Researcher: How does a small protein grip an exposed strand edge where backbone groups and hydrophobic side chains sit among charges of both signs? That is the problem for this 65-residue minibinder. Its target, from Alcanivoracaceae, is the putative lipoprotein NlpE involved in copper resistance.

Target: MSITLRTSLLLGSLLLTACAARPPAPAPEPPAPDQLAFTGVLHCPDCDGLRVLLLLDRDTYQYRTREERLGDTEAAPRLNTGLWQLVHGTDENPDAVVYQLDYDRPASTRNFLRLDDDHIKLLDENGREFWSPYNLILERTRS

Starting binder: MDDSFTAEEIDRLAALLPGQRDRLRLFLLDGRRFADVWDPRTRRYVAFDIDAPPSAVRALRRILR

A model of the two together, with the target as the first chain:
């Protein structure tokens, strides 16, 4: 009966010796991808709305979009890719920040005004703000 | 002057941006450092990420041509 006290002391000693042989530190993790992500529902003239996901890669300065036609179950999402750049200043505000897609493809250039850390607003084809009864805002998503 | 940029960094940027040294505009946004480069074709500043990989630097040279 009762040999537990001797066994318990031996287990305690083993824990202390395990601290002496420390393995080398693990390799640093690679940096997380540095991208901005925005989403929202924009106007669709011939469907219930255009759900947009916009990804801006800040390491490569490439963008990707995924556009889903709401209410159109037969249409596959449209995927676009290209280059983007930052434009600093507009006619109305010299401190404005614009995310400009396809600056090298003028027929498809799109401009988004940075409103704050979490919101961007679609501009017209000339990079100017305009009035619309439809939503122009994409919201930042963080993962 | 902005303490986020050293004199050595400013000199390296000026070497990459010939003809822009007196017009260099530097700023911080979202934890990134940017240099404004005047694009005479669009009459807009393009902001380039100073810390971006070399591919971003090549795109900058294209604007300056």
């Amino acid at each position: 009966m009762s040999i537990t006290l001797r066994t318990s002391l031996l287990l305690g000693s083993l824990l202390l010796t395990a601290c002496a042989a420390r393995p080398p530190a693990p390799a640093p993790e690679p940096p997380a991808p540095d991208q901005l992500a925005f989403t929202g529902v924009l106007h669709c003239p011939d469907c219930d709305g255009l759900r947009v996901l916009l990804l801006l890669d800040r390491d490569t300065y490439q963008y990707r979009t995924r556009e889903e036609r709401l209410g159109d179950t037969e249409a596959a999402p449209r995927l676009n890719t290209g280059l983007w750049q930052l434009v600093h200043g507009t006619d109305e505000n010299p401190d404005a920040v614009v995310y400009q897609l396809d600056y090298d493809r003028p027929a498809s250039t799109r401009n988004f005004l940075r409103l704050d850390d979490d919101h961007i607003k679609l501009l017209d084809e000339n990079g100017r703000e305009f009035w619309s009864p439809y939503n122009l805002i994409l919201e930042r998503t963080r993962s | 002057m902005d303490d986020s940029f050293t004199a050595e960094e400013i000199d390296r940027l000026a070497a990459l941006l010939p003809g822009q040294r007196d017009r260099l505009r530097l700023f911080l946004l979202d934890g990134r450092r940017f240099a404004d480069v005047w694009d005479p074709r669009t009459r807009r500043y393009v902001a380039f990420d100073i810390d971006a990989p070399p591919s971003a630097v090549r795109a900058l040279r294209r604007i300056l041509r």

Modeller: All structures and binding effects here are computed predictions, not measurements. The binder's third strand pairs with the target's backbone, Tyr45 with target His88 and Ala47 with target Leu86. Its other strands add hydrophobic packing, while binder Asp30, Arg32 and Arg44 form salt bridges. Each variant is compared with its parent, the best design so far.

Researcher: Does the Y45L, A47R, P53F variant bind more tightly or more loosely?

Modeller: Far more loosely, by prediction. It changes both strand-pairing residues and a helix proline that rests against target Asp59. No reliable pose emerges, so the cause cannot be singled out.

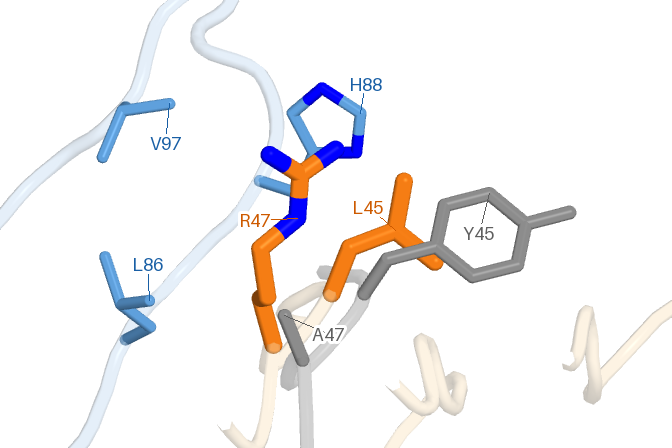
Y45L and A47R overlaid on the parent's pose, with old side chains gray, new ones orange, and target Leu86, His88 and Val97 blue. Throughout, dashed lines are the polar contacts of just the one model drawn; the text goes by what most predictions agree on, which may be fewer bonds.

Researcher: Describe how A52N compares with the parent.

Modeller: It is predicted to bind more tightly and becomes the parent. The loop alanine only grazes target Tyr61. Asparagine packs against that ring and hydrogen-bonds to the backbone of target Asp59, plausibly anchoring the loop. Binder Leu29 also gains contact with target Leu86.

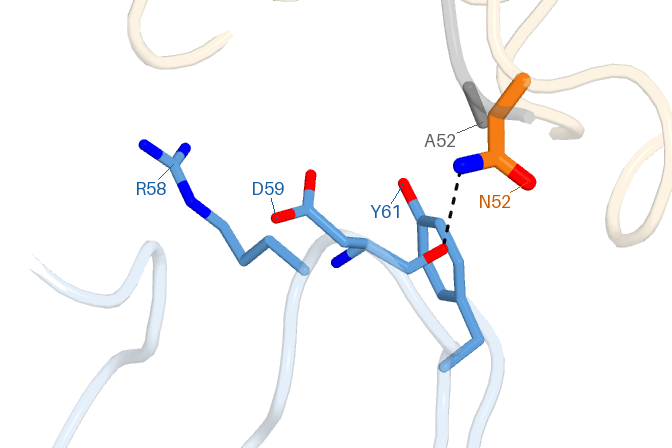
A52N beside target Arg58, Asp59 and Tyr61.

Researcher: Is A47G worse at binding?

Modeller: Yes, worse in the model. Glycine keeps the backbone hydrogen bond to target Leu86, but both it and binder Leu29 stop packing there. Losing the methyl group may also make the strand more flexible.

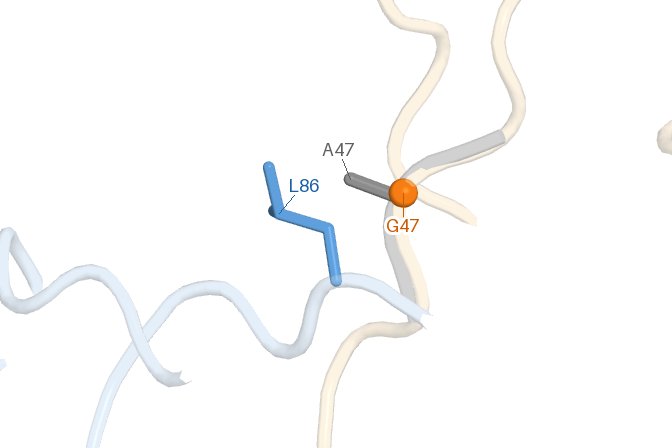
A47G beside target Leu86.

Researcher: Do L29V, R32Q and D49E together tighten or loosen the complex?

Modeller: They greatly loosen the modelled complex, leaving no dependable pose. In the parent, Leu29 contacts target Leu86, Val97 and Arg114, Arg32 pairs with target Asp34 and Asp59, and Asp49 hydrogen-bonds to target Tyr61. Neutral glutamine cannot form salt bridges, though any of these mutations could contribute.

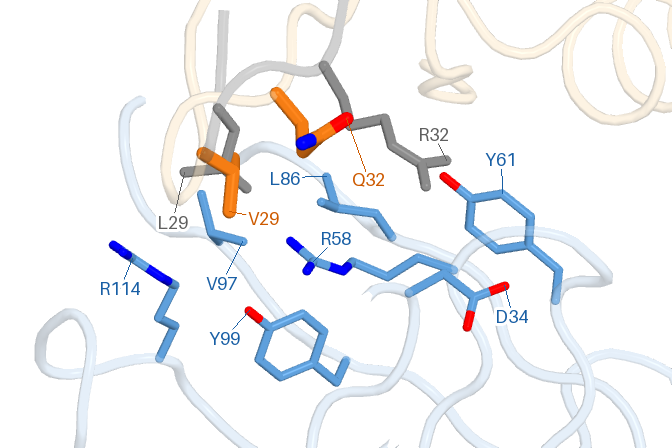
L29V and R32Q near target Asp34, Arg58, Leu86 and Val97.

Researcher: Is binding impaired by F27N, D30W and F34L?

Modeller: Yes, predicted binding is severely impaired, with no convincing placement. The binder gives up the rings of Phe27 and Phe34, which lie against target His88 and Leu86 respectively, and the loop charge that pairs with target Arg114. Their separate costs are unresolved.

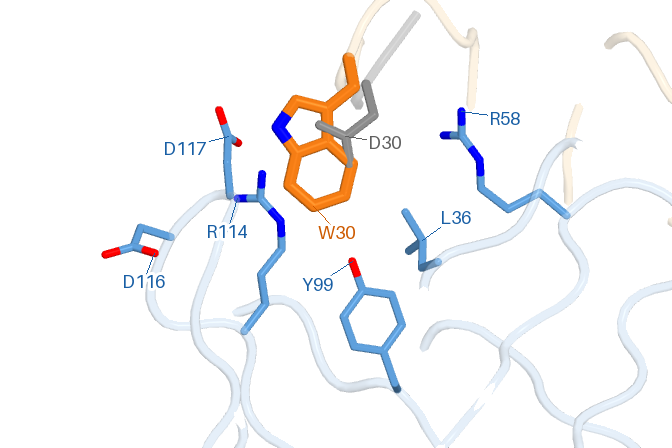
D30W overlaid on the parent's pose near target Arg58, Arg114 and Asp117.

Researcher: Does D36N bind more tightly or more loosely?

Modeller: Neither; it is expected to bind about as well, and the parent stays. On the second strand, either side chain touches target His88 and hydrogen-bonds to it, suggesting that the charge is dispensable.

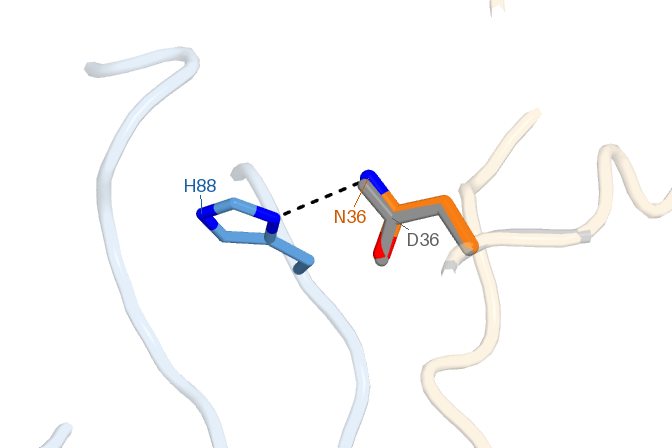
D36N beside target His88.

Researcher: How does the D30S, A47S, D49A variant compare?

Modeller: Its computed binding is much weaker, and its pose is uncertain. It removes the carboxylates that engage target Arg114 and Tyr61 and brings a hydroxyl toward hydrophobic target Leu86. Each is a plausible penalty.

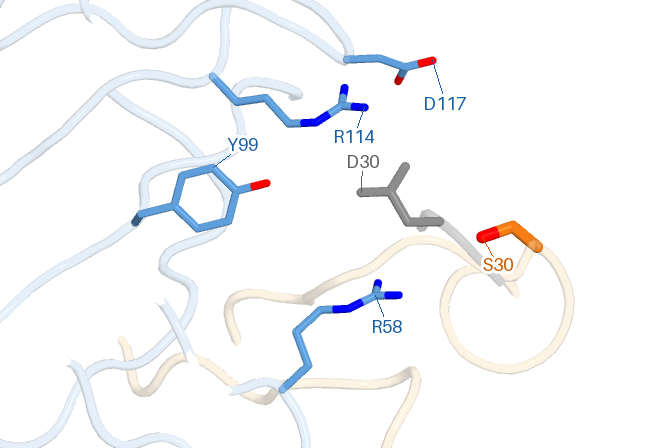
D30S overlaid on the parent's pose near target Arg58, Tyr99, Arg114 and Asp117.

Researcher: Is D30Y worse than the parent?

Modeller: Yes, it is predicted to be worse. Tyrosine packs against target Leu36 and Arg58 and hydrogen-bonds to target Tyr99 and Arg114, but the salt bridge to Arg114 goes. The pose shifts, parting binder Asn52 from target Tyr61 and the binder's own Arg58 from target Leu83. The new contacts apparently cannot repay those losses.

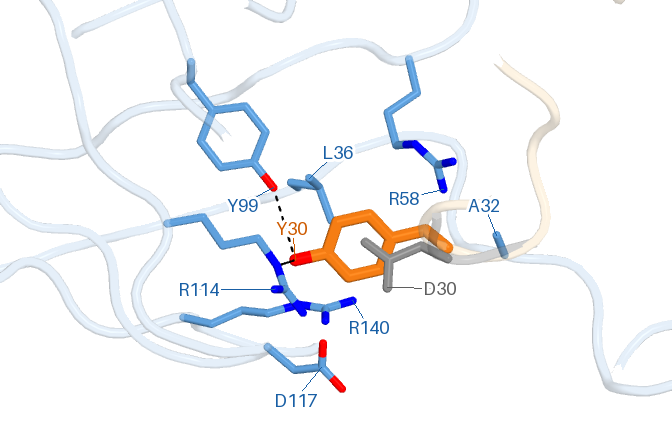
D30Y near target Leu36, Arg58, Tyr99 and Arg114, with the parent overlaid on the new pose.

Researcher: Do Y45N, A47L and N52W tighten or loosen the complex?

Modeller: They loosen it in the model. Strand pairing survives and leucine reaches target His88, but tryptophan loses the hydrogen bond to target Asp59's backbone. In the shifted pose, binder Arg32 also loses its salt bridge to that aspartate, and binder Asp30 its backbone hydrogen bond to target Arg58. The blame cannot be divided among the mutations.

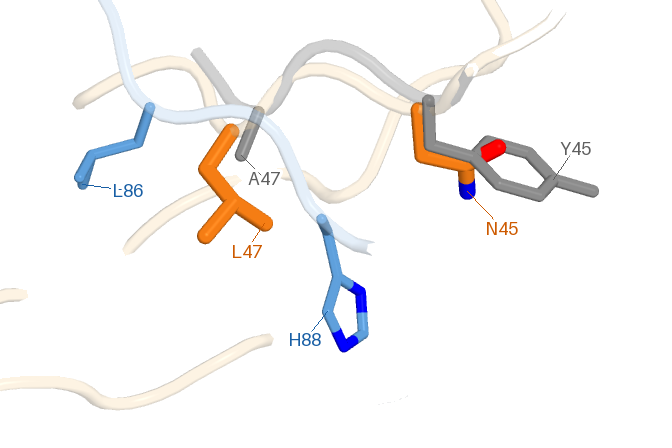
Y45N and A47L beside target Leu86 and His88.

Researcher: Is binding impaired by L29G?

Modeller: Yes, predicted binding is impaired. This first-strand leucine lies against target Leu86, Val97 and Arg114, whereas glycine merely brushes target Arg58. That probably leaves a hydrophobic patch uncovered.

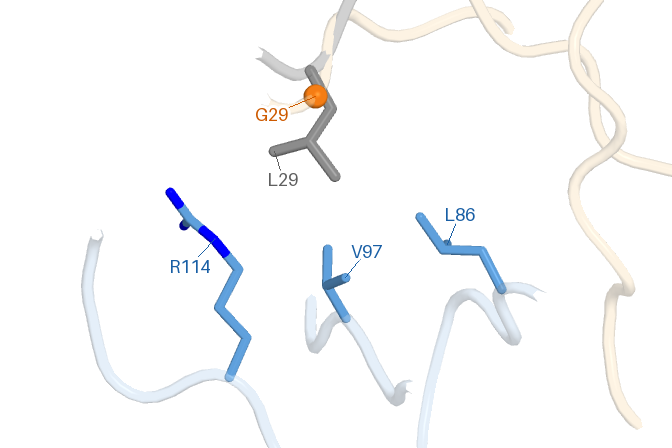
L29G near target Leu86, Val97 and Arg114.

Researcher: Does Y45H bind more tightly or more loosely?

Modeller: More loosely, as modelled. Histidine retains both the backbone hydrogen bond and the packing with target His88, so the contacts do not explain the loss.

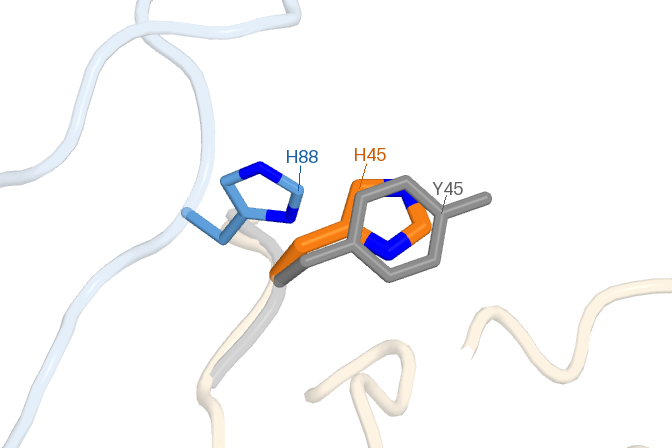
Y45H beside target His88.

Researcher: Describe how R62M compares.

Modeller: It is predicted to bind much as the parent does, and is not kept. The arginine, on the second helix, hydrogen-bonds to target Gln85 and leans on target Tyr103, while methionine makes no lasting contact. Binder Arg58 leaves target Leu83 and takes over both roles, which may compensate.

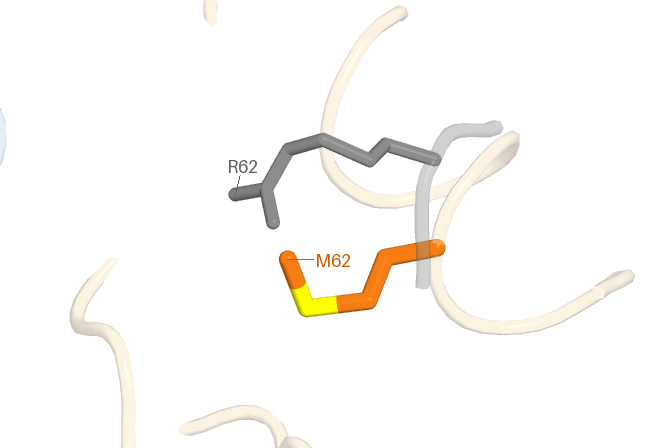
R62M, with the parent overlaid on the new pose.

Researcher: Is the F27M, R32K, D49E variant worse at binding?

Modeller: No, it is predicted to be better and becomes the parent. Flexible methionine keeps contact with target His88 and also reaches target Val97. Lysine retains the salt bridge to target Asp34 and loses the one to Asp59, but avoids a close like-charge approach to target Arg58. Glutamate holds target Tyr61 as aspartate does. Meanwhile, binder Asp30 trades its backbone hydrogen bond to target Arg58 for a salt bridge, and binder Leu29 leaves target Leu86 and Val97. This comparison credits only the combination.

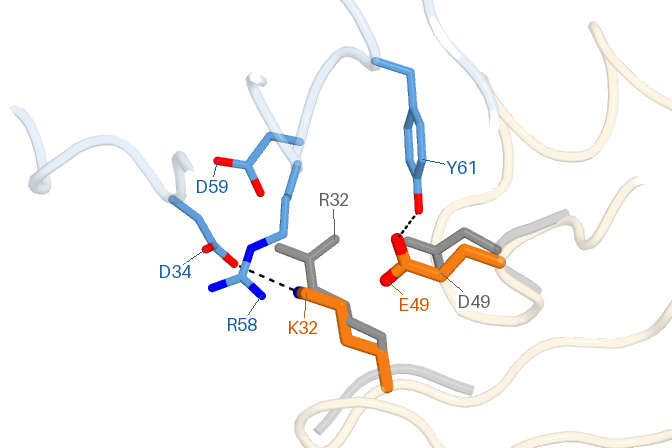
R32K and D49E near target Asp34, Arg58, Asp59 and Tyr61.

Researcher: Do M27F, T42S and P54A tighten or loosen the complex?

Modeller: They loosen the computed complex. Phenylalanine gives up target Val97, and binder Arg25 loses its hydrogen bond to the backbone of target Pro94. Binder loop position 42 makes no steady contact either way, while Ala54 newly touches target Thr60. The losses seem to outweigh the gains.

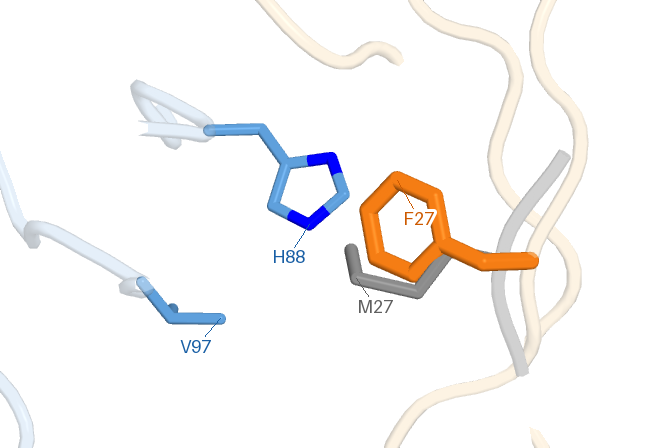
M27F beside target His88 and Val97.

Researcher: Is binding impaired by L29V, K32R and Y45R?

Modeller: Yes, heavily, according to the prediction. Valine gains packing on target Leu86 and Val97, but binder Arg32 again brings positive charge near target Arg58. Binder Arg45 keeps the strand pairing, yet its neighbour Arg44 loses the salt bridge to target Asp91. Either electrostatic change could matter.

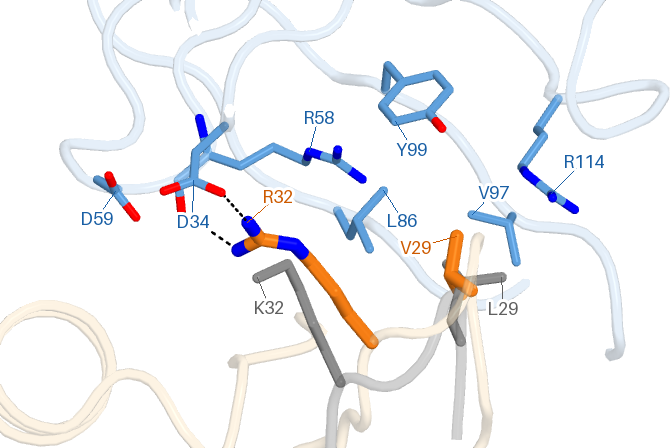
K32R and L29V near target Asp34, Arg58, Leu86 and Val97.

Researcher: Does M27F alone bind more tightly or more loosely?

Modeller: More loosely, in the model. The ring touches target His88 but loses Val97, although binder Leu29 regains that contact. Binder Lys32 also comes close to the like charge of target Arg58. This isolates a benefit of methionine, perhaps because its flexible chain fits between the histidine and valine.

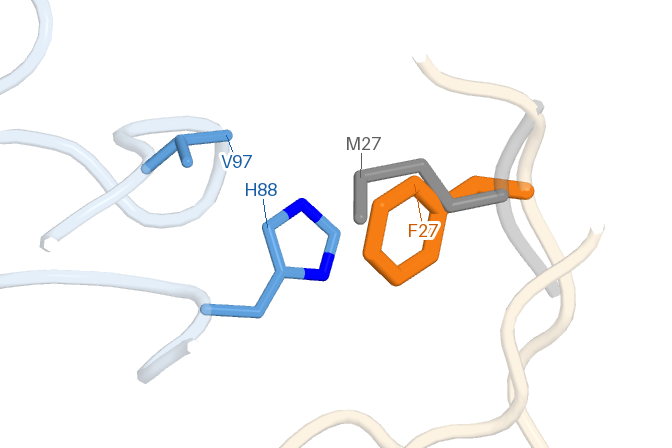
M27F beside target His88 and Val97.

Researcher: How does Y45R alone compare?

Modeller: It is expected to bind far more weakly. Arginine keeps the backbone hydrogen bond to target His88 and even packs against it, but binder Arg44 again loses target Asp91. An adjacent positive charge may disturb that salt bridge. This mutation could by itself account for the large loss seen alongside L29V and K32R.

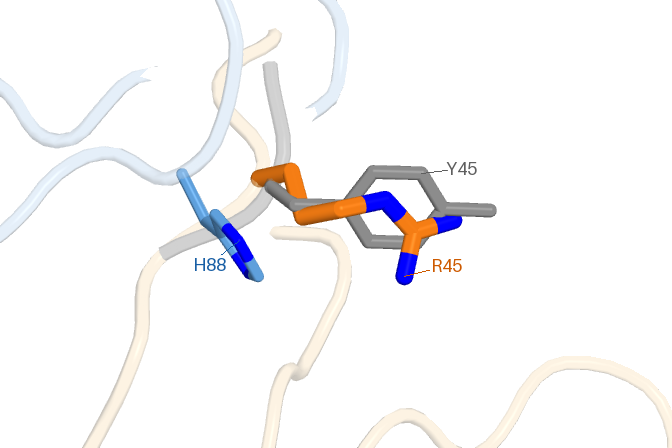
Y45R beside target His88.

Researcher: Which design comes out best overall?

Modeller: The one carrying F27M, R32K, D49E and A52N, which is predicted to bind far better than the start, with a confidently modelled interface.

Its sequence is: MDDSFTAEEIDRLAALLPGQRDRLRLMLLDGKRFADVWDPRTRRYVAFEIDNPPSAVRALRRILR

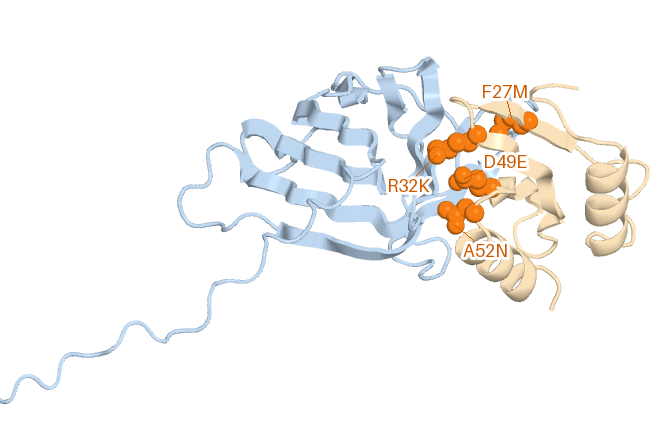
The final complex, with the target pale blue, the binder pale orange, and side chains that differ from the start as orange spheres.

Researcher: What does this target want from a binder?

Modeller: The predictions favor a strand paired with target Leu86 and His88, with tyrosine at binder position 45 and alanine at 47. Beside it they favor hydrophobic cover: Met27 spanning target His88 and Val97, and Leu29 against target Arg114. Binder Phe34 covers target Leu86, though its contribution is never isolated.

Around that centre, they favor matched polar groups: Asn52 bonding to target Asp59's backbone, acidic Asp30 between target Arg58 and Arg114, and basic Arg44 facing target Asp91. Binder Lys32 and Glu49 suit target Asp34 and Tyr61, but are supported only in combination. Binder positions 36 and 62 tolerate the neutral replacements tried.

In the binder, the predictions argue against glycine at 29 or 47, a bulky aromatic at 30, phenylalanine in place of Met27, and histidine or especially arginine at 45.